Designing a minibinder for an archaeal DUF5678 protein

An arginine near the start of the target chain offered a positive charge and a long side chain to pack against. Beyond it, the site included tyrosine-bearing strands, a patch containing prolines, and an acidic tail ending in leucines. The target was a DUF5678 domain-containing protein from Archaea, and the binder was a helical chain of 77 residues.

Target sequence: MEPRNWINKHIKELRSKFIGKTIIVCDNKVIKAYGGPVDPLKINEVAREICKEKWCYTYFPESEEEYLL

Starting binder: SEQEARDRLPERVLREQLAIFDDGVVALYLKVAIQKRSERMLEIVIKVAREQATSPDNKRFVEIASQFLREKLAALQ

Predicted structure:
Amino acid sequence: MEPRNWINKHIKELRSKFIGKTIIVCDNKVIKAYGGPVDPLKINEVAREICKEKWCYTYFPESEEEYLL
Amino acid sequence: SEQEARDRLPERVLREQLAIFDDGVVALYLKVAIQKRSERMLEIVIKVAREQATSPDNKRFVEIASQFLREKLAALQ
């Protein structure tokens, strides 16, 4: 399944489990999690080494106010 | 310049990641742009987010973020 579609299919579970974190997804699973926001360039470097094909990532702010900090 | 190249690299990656809209990706890029104090990066993030936000909720999120960031950047001047 395309990684973005997989994230969207599982979004409620992922948000609950990874609140406040950044995740990288490929191969229908979370392959890496970080304890906060991470520079997308760093994410792409890491994902390229771990994921063989396509990957996606997202960040789960703890609250709507966190989006705007 | 190398700084301009770095700014362009995030835009290409952002467009790929937001081909299907994800407010977490928008939030991530906004936080990085604030950390770097890059008005250009903030403008690019909002521009791409506007293009990709199709639902009313996502459109509202983008406009609220745009207004907040303009105020925050003005305060940092």
């Amino acid at each position: 399944m395309e990684p973005r579609n997989w994230i969207n299919k599982h979004i409620k579970e992922l948000r609950s489990k990874f609140i406040g974190k950044t995740i990288i997804v490929c191969d229908n699973k979370v392959i890496k999690a970080y304890g906060g926001p991470v520079d997308p360039l760093k994410i792409n470097e890491v994902a390229r080494e771990i994921c063989k094909e396509k990957w996606c990532y997202t960040y789960f702010p703890e609250s709507e106010e966190e989006y705007l900090l | 310049s190398e700084q301009e190249a770095r700014d362009r690299l995030p835009e290409r990656v952002l467009r790929e990641q937001l081909a299907i809209f994800d407010d977490g990706v928008v939030a991530l890029y906004l936080k990085v742009a604030i950390q770097k104090r890059s008005e250009r990066m903030l403008e690019i993030v909002i521009k791409v987010a506007r293009e990709q936000a199709t639902s009313p909720d996502n459109k509202r999120f983008v406009e609220i973020a745009s207004q907040f960031l303009r105020e925050k950047l003005a305060a940092l001047q």

All structures and outcomes here were computed rather than measured, and real binding may differ. Each step edited the binder, starting from the best design so far.

Step 1. Valine 13 to asparagine, glycine 24 to valine and isoleucine 34 to phenylalanine were combined. The old residues only grazed the target: valine at Asn44 and Tyr57, glycine at Thr58, Tyr59 and Tyr67, and isoleucine at Leu69. Applied to this binder, the edits were predicted to be highly detrimental to binding and were dropped. No reliable bound arrangement emerged, and no single edit could be blamed.

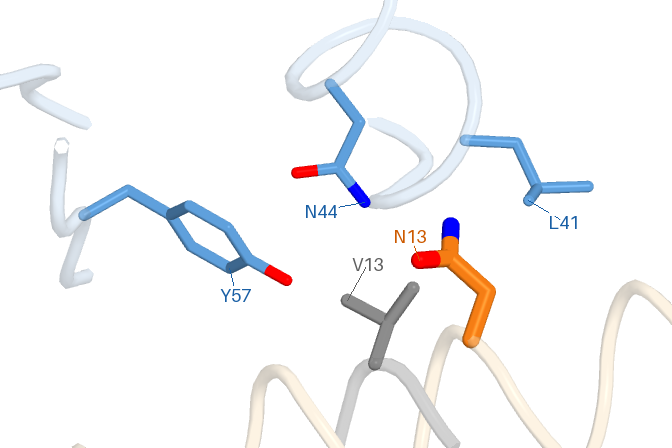
Valine 13 (gray) to asparagine (orange), overlaid on the earlier design's pose, with target Leu41, Asn44 and Tyr57 in blue. Here and below, any dashes link polar atoms that lie close in one sampled model; some don't hold up in repeat predictions, and the text doesn't count them.

Step 2. Glutamine 17 to tyrosine replaced a helix 1 residue that hydrogen-bonded to target Arg4 and the backbone of Trp55 and Tyr57, while resting against Cys56 and Tyr57. The variant was predicted to bind less strongly than the best design so far and was discarded. Its placement was uncertain, but a rigid ring probably could not reproduce the amide's hydrogen bonds.

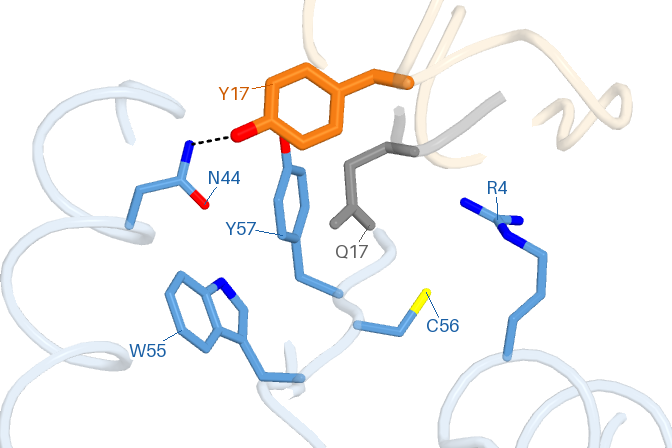
Glutamine 17 to tyrosine, with target Arg4, Trp55 and Tyr57.

Step 3. Isoleucine 64 to methionine altered a helix 4 residue that brushed target Leu68. Taken on its own, the edit appeared binding-neutral in the prediction and was not kept. Methionine made no lasting contact, suggesting a peripheral position, although binder Lys31 now reached target Leu69.

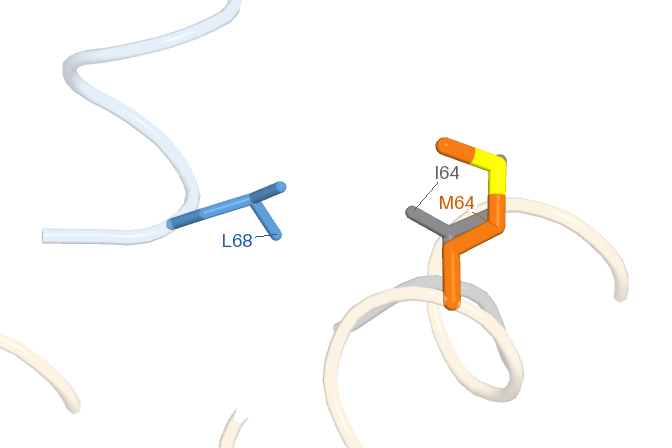
Isoleucine 64 to methionine, with target Leu68.

Step 4. Aspartate 22 to tyrosine changed a loop residue that lay against target Arg4, formed a salt bridge with it and hydrogen-bonded to Thr58. The edit greatly weakened predicted binding and was rejected. The binder could not be placed reliably, plausibly because a bulky, neutral ring had replaced the arginine's charge partner.

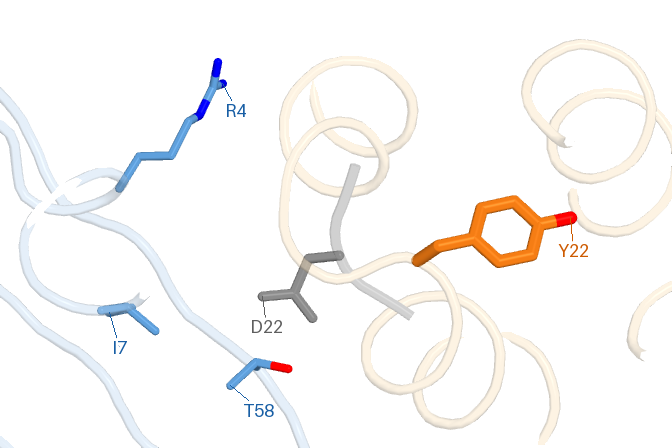
Aspartate 22 to tyrosine, with target Arg4, Ile7 and Thr58.

Step 5. Aspartate 23 to glycine, valine 32 to leucine and isoleucine 34 to glutamate all fell in helix 2. On the target, aspartate had touched and hydrogen-bonded to Tyr67, valine had met Asp39 and Pro40, and isoleucine had grazed Leu69. The set was predicted to be detrimental to binding and was dropped. Leucine lay against target Val38 and Pro40, while glycine and glutamate held no contact. Losing the bond to target Tyr67 may have contributed, but no edit was isolated.

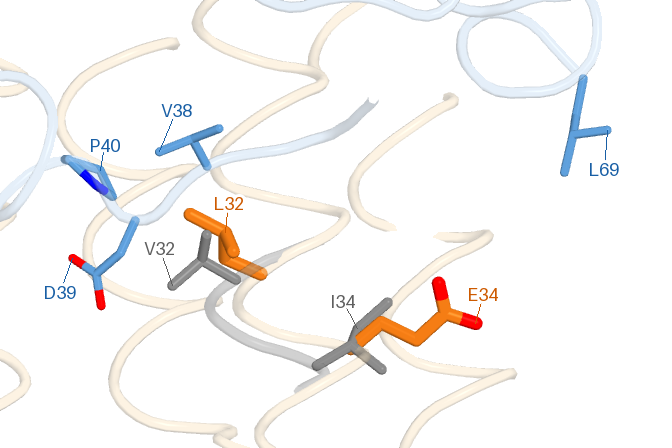
Valine 32 to leucine and isoleucine 34 to glutamate, with target Val38, Asp39, Pro40 and Leu69.

Step 6. Leucine 28 to glutamate replaced a helix 2 residue nestled among target Pro37, Val38, Tyr57 and Tyr59. The variant was predicted to bind far less strongly and was discarded. No dependable complex emerged, probably because burying a charge in this largely nonpolar pocket was costly.

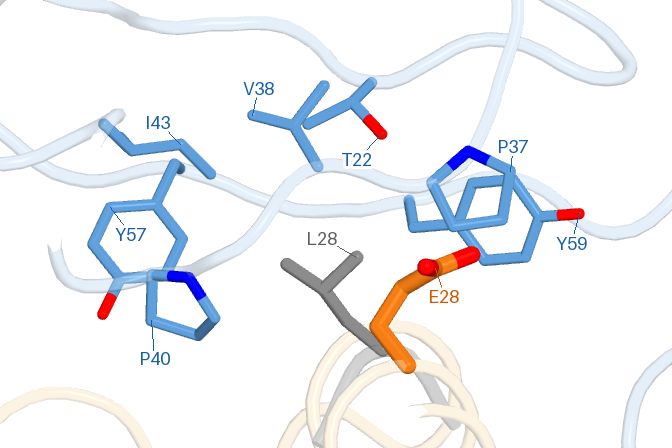
Leucine 28 to glutamate, overlaid on the earlier design's pose, with target Pro37, Val38, Tyr57 and Tyr59.

Step 7. Tyrosine 29 to phenylalanine removed the hydroxyl from a helix 2 residue that touched target Pro40 and Tyr57 and hydrogen-bonded to the latter. On its own, the edit appeared to favor binding in the model and was carried forward. Phenylalanine retained only the Pro40 contact, so the contacts did not explain the gain.

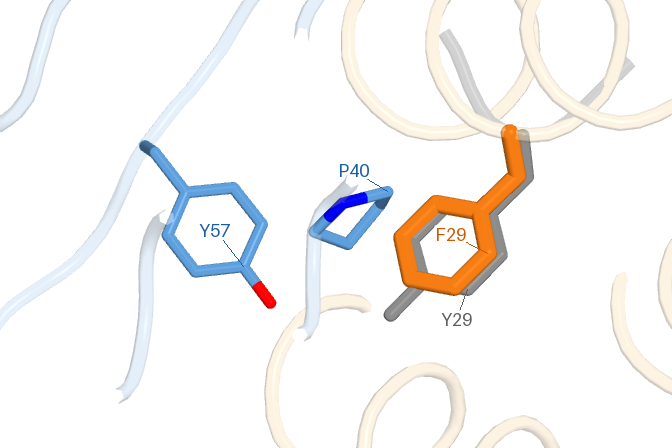
Tyrosine 29 to phenylalanine, with target Pro40 and Tyr57.

Step 8. Phenylalanine 68 to arginine and leucine 69 to alanine changed helix 4, where phenylalanine by then leaned on target Leu68 and leucine skimmed it. The pair greatly strengthened predicted binding and was kept. Arginine lay along target Leu68 and Leu69, and alanine grazed the latter. Binder Leu30 also reached target Leu69, and binder Lys31 formed a salt bridge with target Glu66. Added positive charge or reduced bulk may have suited the acidic tail, but neither edit was tested alone.

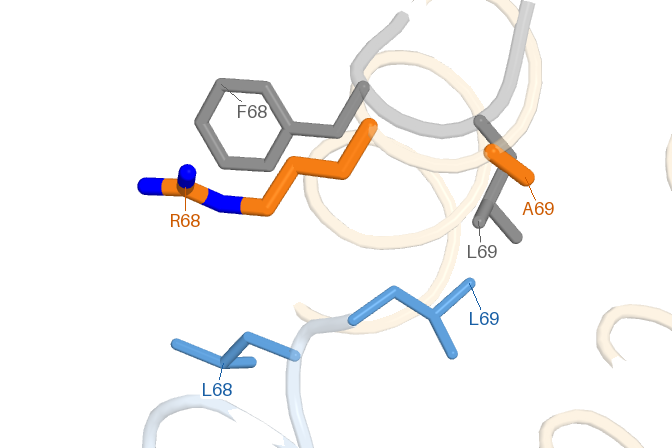
Phenylalanine 68 to arginine and leucine 69 to alanine, with target Leu68 and Leu69.

Step 9. Leucine 28 to phenylalanine enlarged the residue among target Pro37, Val38, Tyr57 and Tyr59. Applied to this binder, it was predicted to be highly detrimental and was rejected. The ring additionally reached target Thr22, Pro40 and Ile43, but binder Gln17 lost its bond to target Trp55, and binder Val32 and Lys36 lost contacts with target Asp39. An oversized side chain had probably displaced its neighbors.

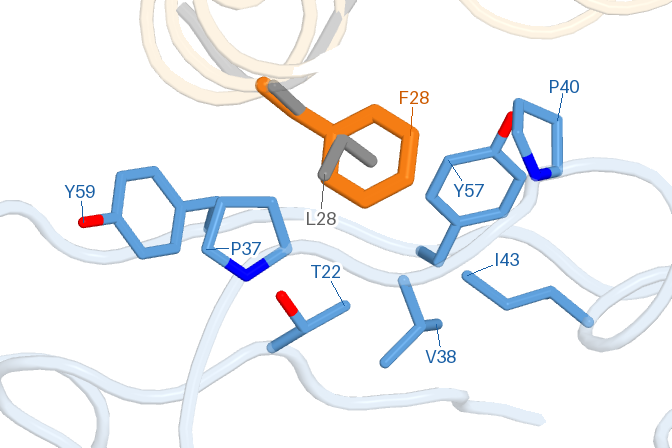
Leucine 28 to phenylalanine, with target Thr22, Pro40, Ile43 and Tyr57.

Step 10. Leucine 28 to asparagine put a neutral, polar residue into the same pocket. The variant was predicted to bind about as strongly as the best design so far and was not adopted. Asparagine touched target Pro37, Tyr57 and Tyr59 and hydrogen-bonded to Tyr57 and the Val38 backbone. Those bonds apparently offset the cost of burying an amide.

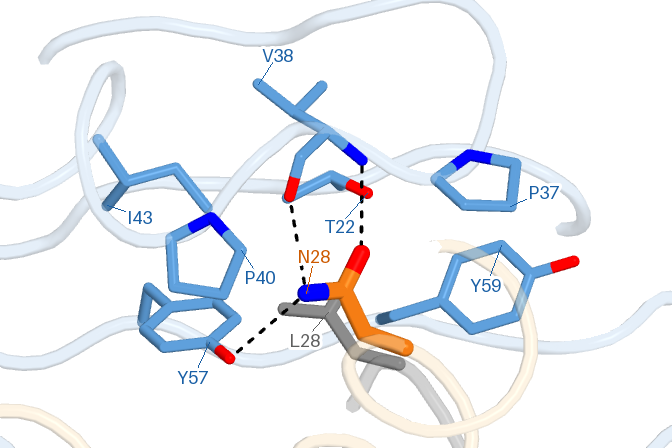
Leucine 28 to asparagine, with target Pro37, Val38, Tyr57 and Tyr59.

Step 11. Aspartate 22 to glutamate lengthened the acid linking target Arg4 and Thr58. Taken alone, the edit appeared to disfavor binding in the prediction and was dropped. Both salt bridge and hydrogen bond survived, leaving no clear explanation in the contacts; perhaps the longer chain fitted less comfortably.

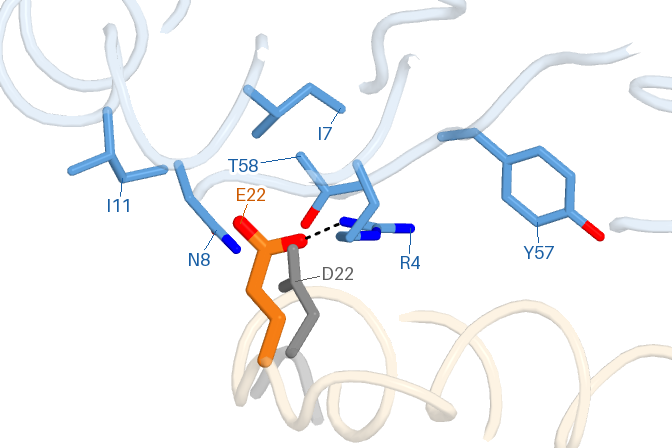
Aspartate 22 to glutamate, with target Arg4, Asn8 and Thr58.

Step 12. Isoleucine 20 to glutamine changed a loop residue resting on target Arg4. The edit left predicted binding about as it was and was not kept. Glutamine preserved that contact and hydrogen-bonded to target Asn5, but binder Leu30 and Lys31 parted from target Leu69, possibly cancelling any benefit.

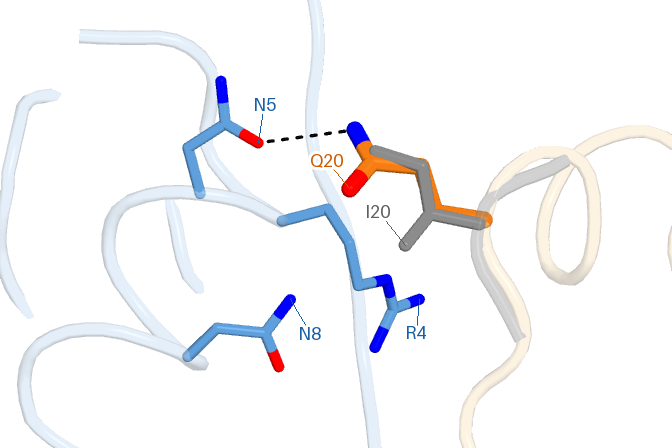
Isoleucine 20 to glutamine, with target Arg4, Asn5 and Asn8.

Step 13. Glycine 24 to leucine added a side chain where helix 2 skimmed target Thr58 and Tyr59. It was predicted to be highly detrimental to binding and was rejected. Leucine met target Phe60, Pro61 and Tyr67, but binder Asp22 lost its bond to target Thr58, and binder Ile64 left target Leu68. The bulk probably wedged the surfaces apart, as valine may have done in step 1.

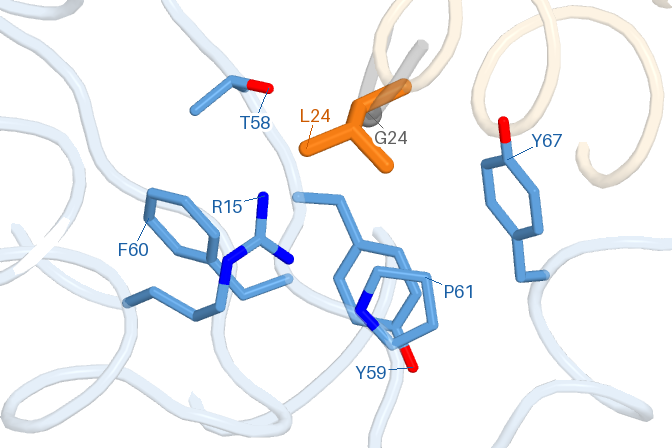
Glycine 24 to leucine, with target Thr58, Phe60, Pro61 and Tyr67.

Step 14. Aspartate 23 to lysine reversed the charge of a residue that touched and hydrogen-bonded to target Tyr67. The variant was predicted to bind more strongly and became the best design so far. Lysine lay against the tyrosine without a hydrogen bond. Binder Lys72 gained packing and a hydrogen bond to the backbone of target Leu69, although binder Lys31 lost its salt bridge. A long, positive side chain probably suited an aromatic ring within an acidic tail.

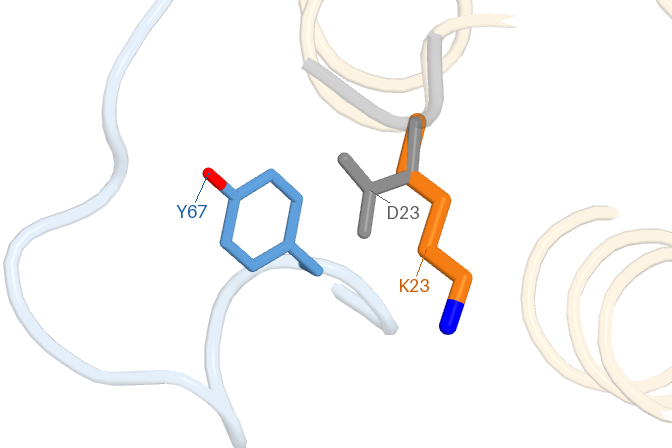
Aspartate 23 to lysine, with target Tyr67.

Step 15. Proline 10 to leucine, lysine 23 to arginine and leucine 28 to asparagine came together. The helix 1 proline had no persistent contact, lysine touched target Tyr67, and leucine met target Pro37, Val38, Pro40, Tyr57 and Tyr59. Together, the edits appeared to favor binding in the model and were carried forward. The new leucine covered target Pro40 and Leu41, arginine stayed on Tyr67, and asparagine repeated its hydrogen bonds from step 10. The added nonpolar packing may have helped, but the credit could not be divided.

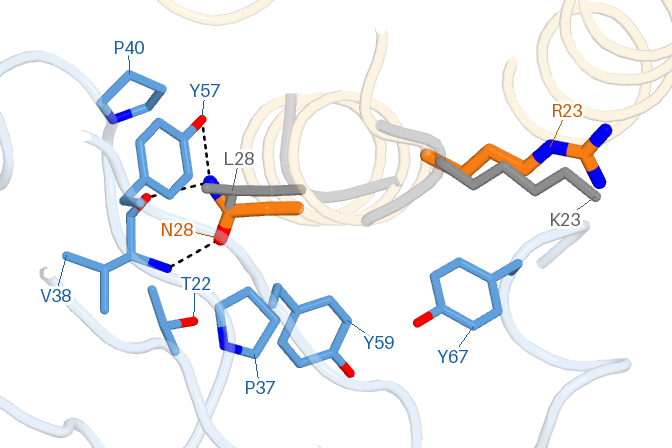
Leucine 28 to asparagine and lysine 23 to arginine, with target Val38, Tyr57, Tyr59 and Tyr67.

Step 16. Lysine 36 to methionine replaced the helix 2 residue that formed a salt bridge with target Asp39. The edit left predicted binding essentially unchanged and was not kept. Methionine only brushed the aspartate, suggesting that the bridge had contributed little.

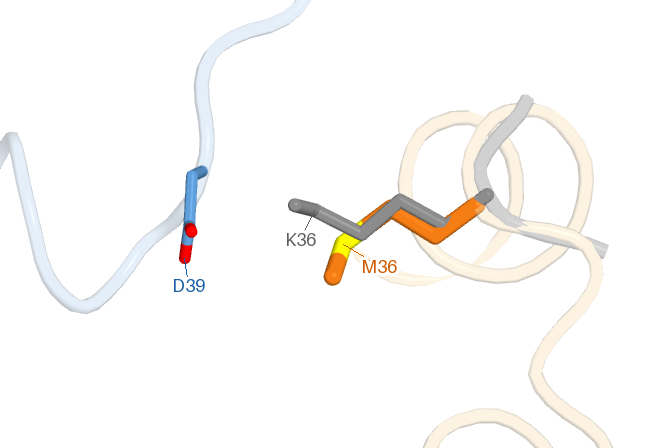
Lysine 36 to methionine, with target Asp39.

Step 17. Aspartate 22 to glutamine was paired with lysine 31 to methionine. Aspartate had linked target Arg4 and Thr58. Lysine had touched target Pro37 and Leu69, hydrogen-bonded to Tyr59 and regained its salt bridge with Glu66. The pair was predicted to be highly detrimental to binding and was dropped. Glutamine hydrogen-bonded to target Arg4 and Asn8, while methionine merely rested on Pro37 and Tyr59. Either lost salt bridge could have mattered.

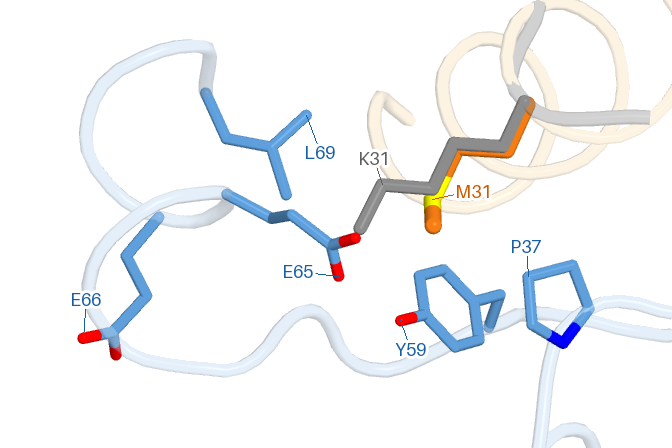
Lysine 31 to methionine, with target Pro37, Tyr59 and Glu66.

Step 18. Glutamine 17 to phenylalanine replaced the residue bonded to target Arg4 and the backbone of Trp55 and Tyr57. The variant was predicted to bind far less strongly and was discarded. The ring touched target Pro40, Ile43, Asn44, Trp55 and Tyr57 but made no hydrogen bonds. As with tyrosine, aromatic bulk seemed a poor substitute for the amide.

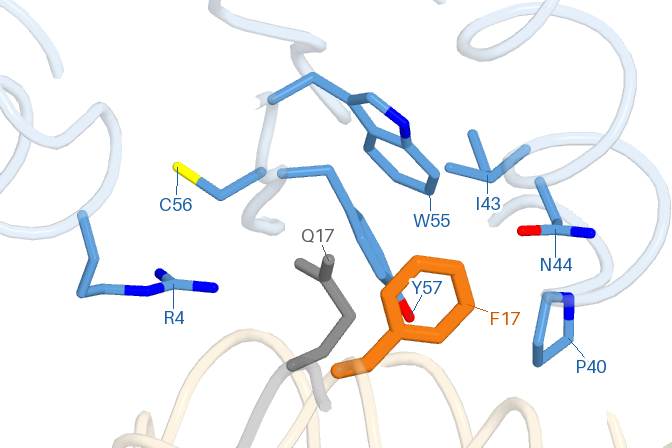
Glutamine 17 to phenylalanine, with target Arg4, Pro40, Trp55 and Tyr57.

Step 19. Arginine 70 to lysine altered a helix 4 residue with no stable target contact. On its own, the edit appeared binding-neutral in the prediction and was not adopted. Lysine also stayed clear of the target and preserved the charge, which probably explained the result.

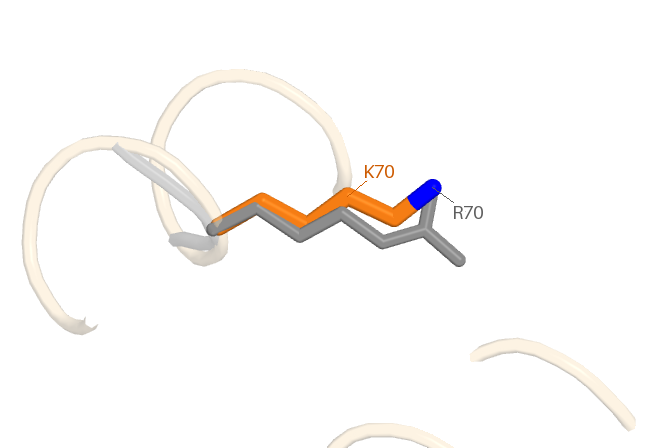
Arginine 70 to lysine, with no target residue near enough to draw.

The best design overall came from step 15 and was predicted to bind far better than the start. It carried proline 10 to leucine, aspartate 23 to arginine, leucine 28 to asparagine, tyrosine 29 to phenylalanine, phenylalanine 68 to arginine and leucine 69 to alanine.

Final binder: SEQEARDRLLERVLREQLAIFDRGVVANFLKVAIQKRSERMLEIVIKVAREQATSPDNKRFVEIASQRAREKLAALQ

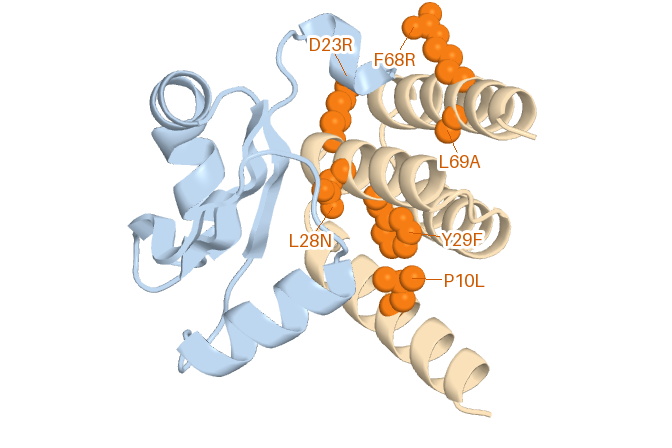
The final complex, with the target pale blue, the binder pale orange and side chains that differ from the start as orange spheres.

The predictions favored a binder with precise polar anchors: Gln17 against the target's strand backbone, and a short acid, Asp22, between target Arg4 and Thr58. Along helix 2, they favored a long, positive residue at 23 beside target Tyr67, glycine at 24, a medium-sized, uncharged residue at 28, and phenylalanine over tyrosine at 29. Binder Leu10 on the target's nonpolar patch, Lys31 and Arg68 beside its acidic tail, and Ala69 were supported only by combined edits. The changes to avoid were aromatic rings at binder positions 17, 22 and 28, a longer acid at 22, bulk at 24 and a negative charge at 28.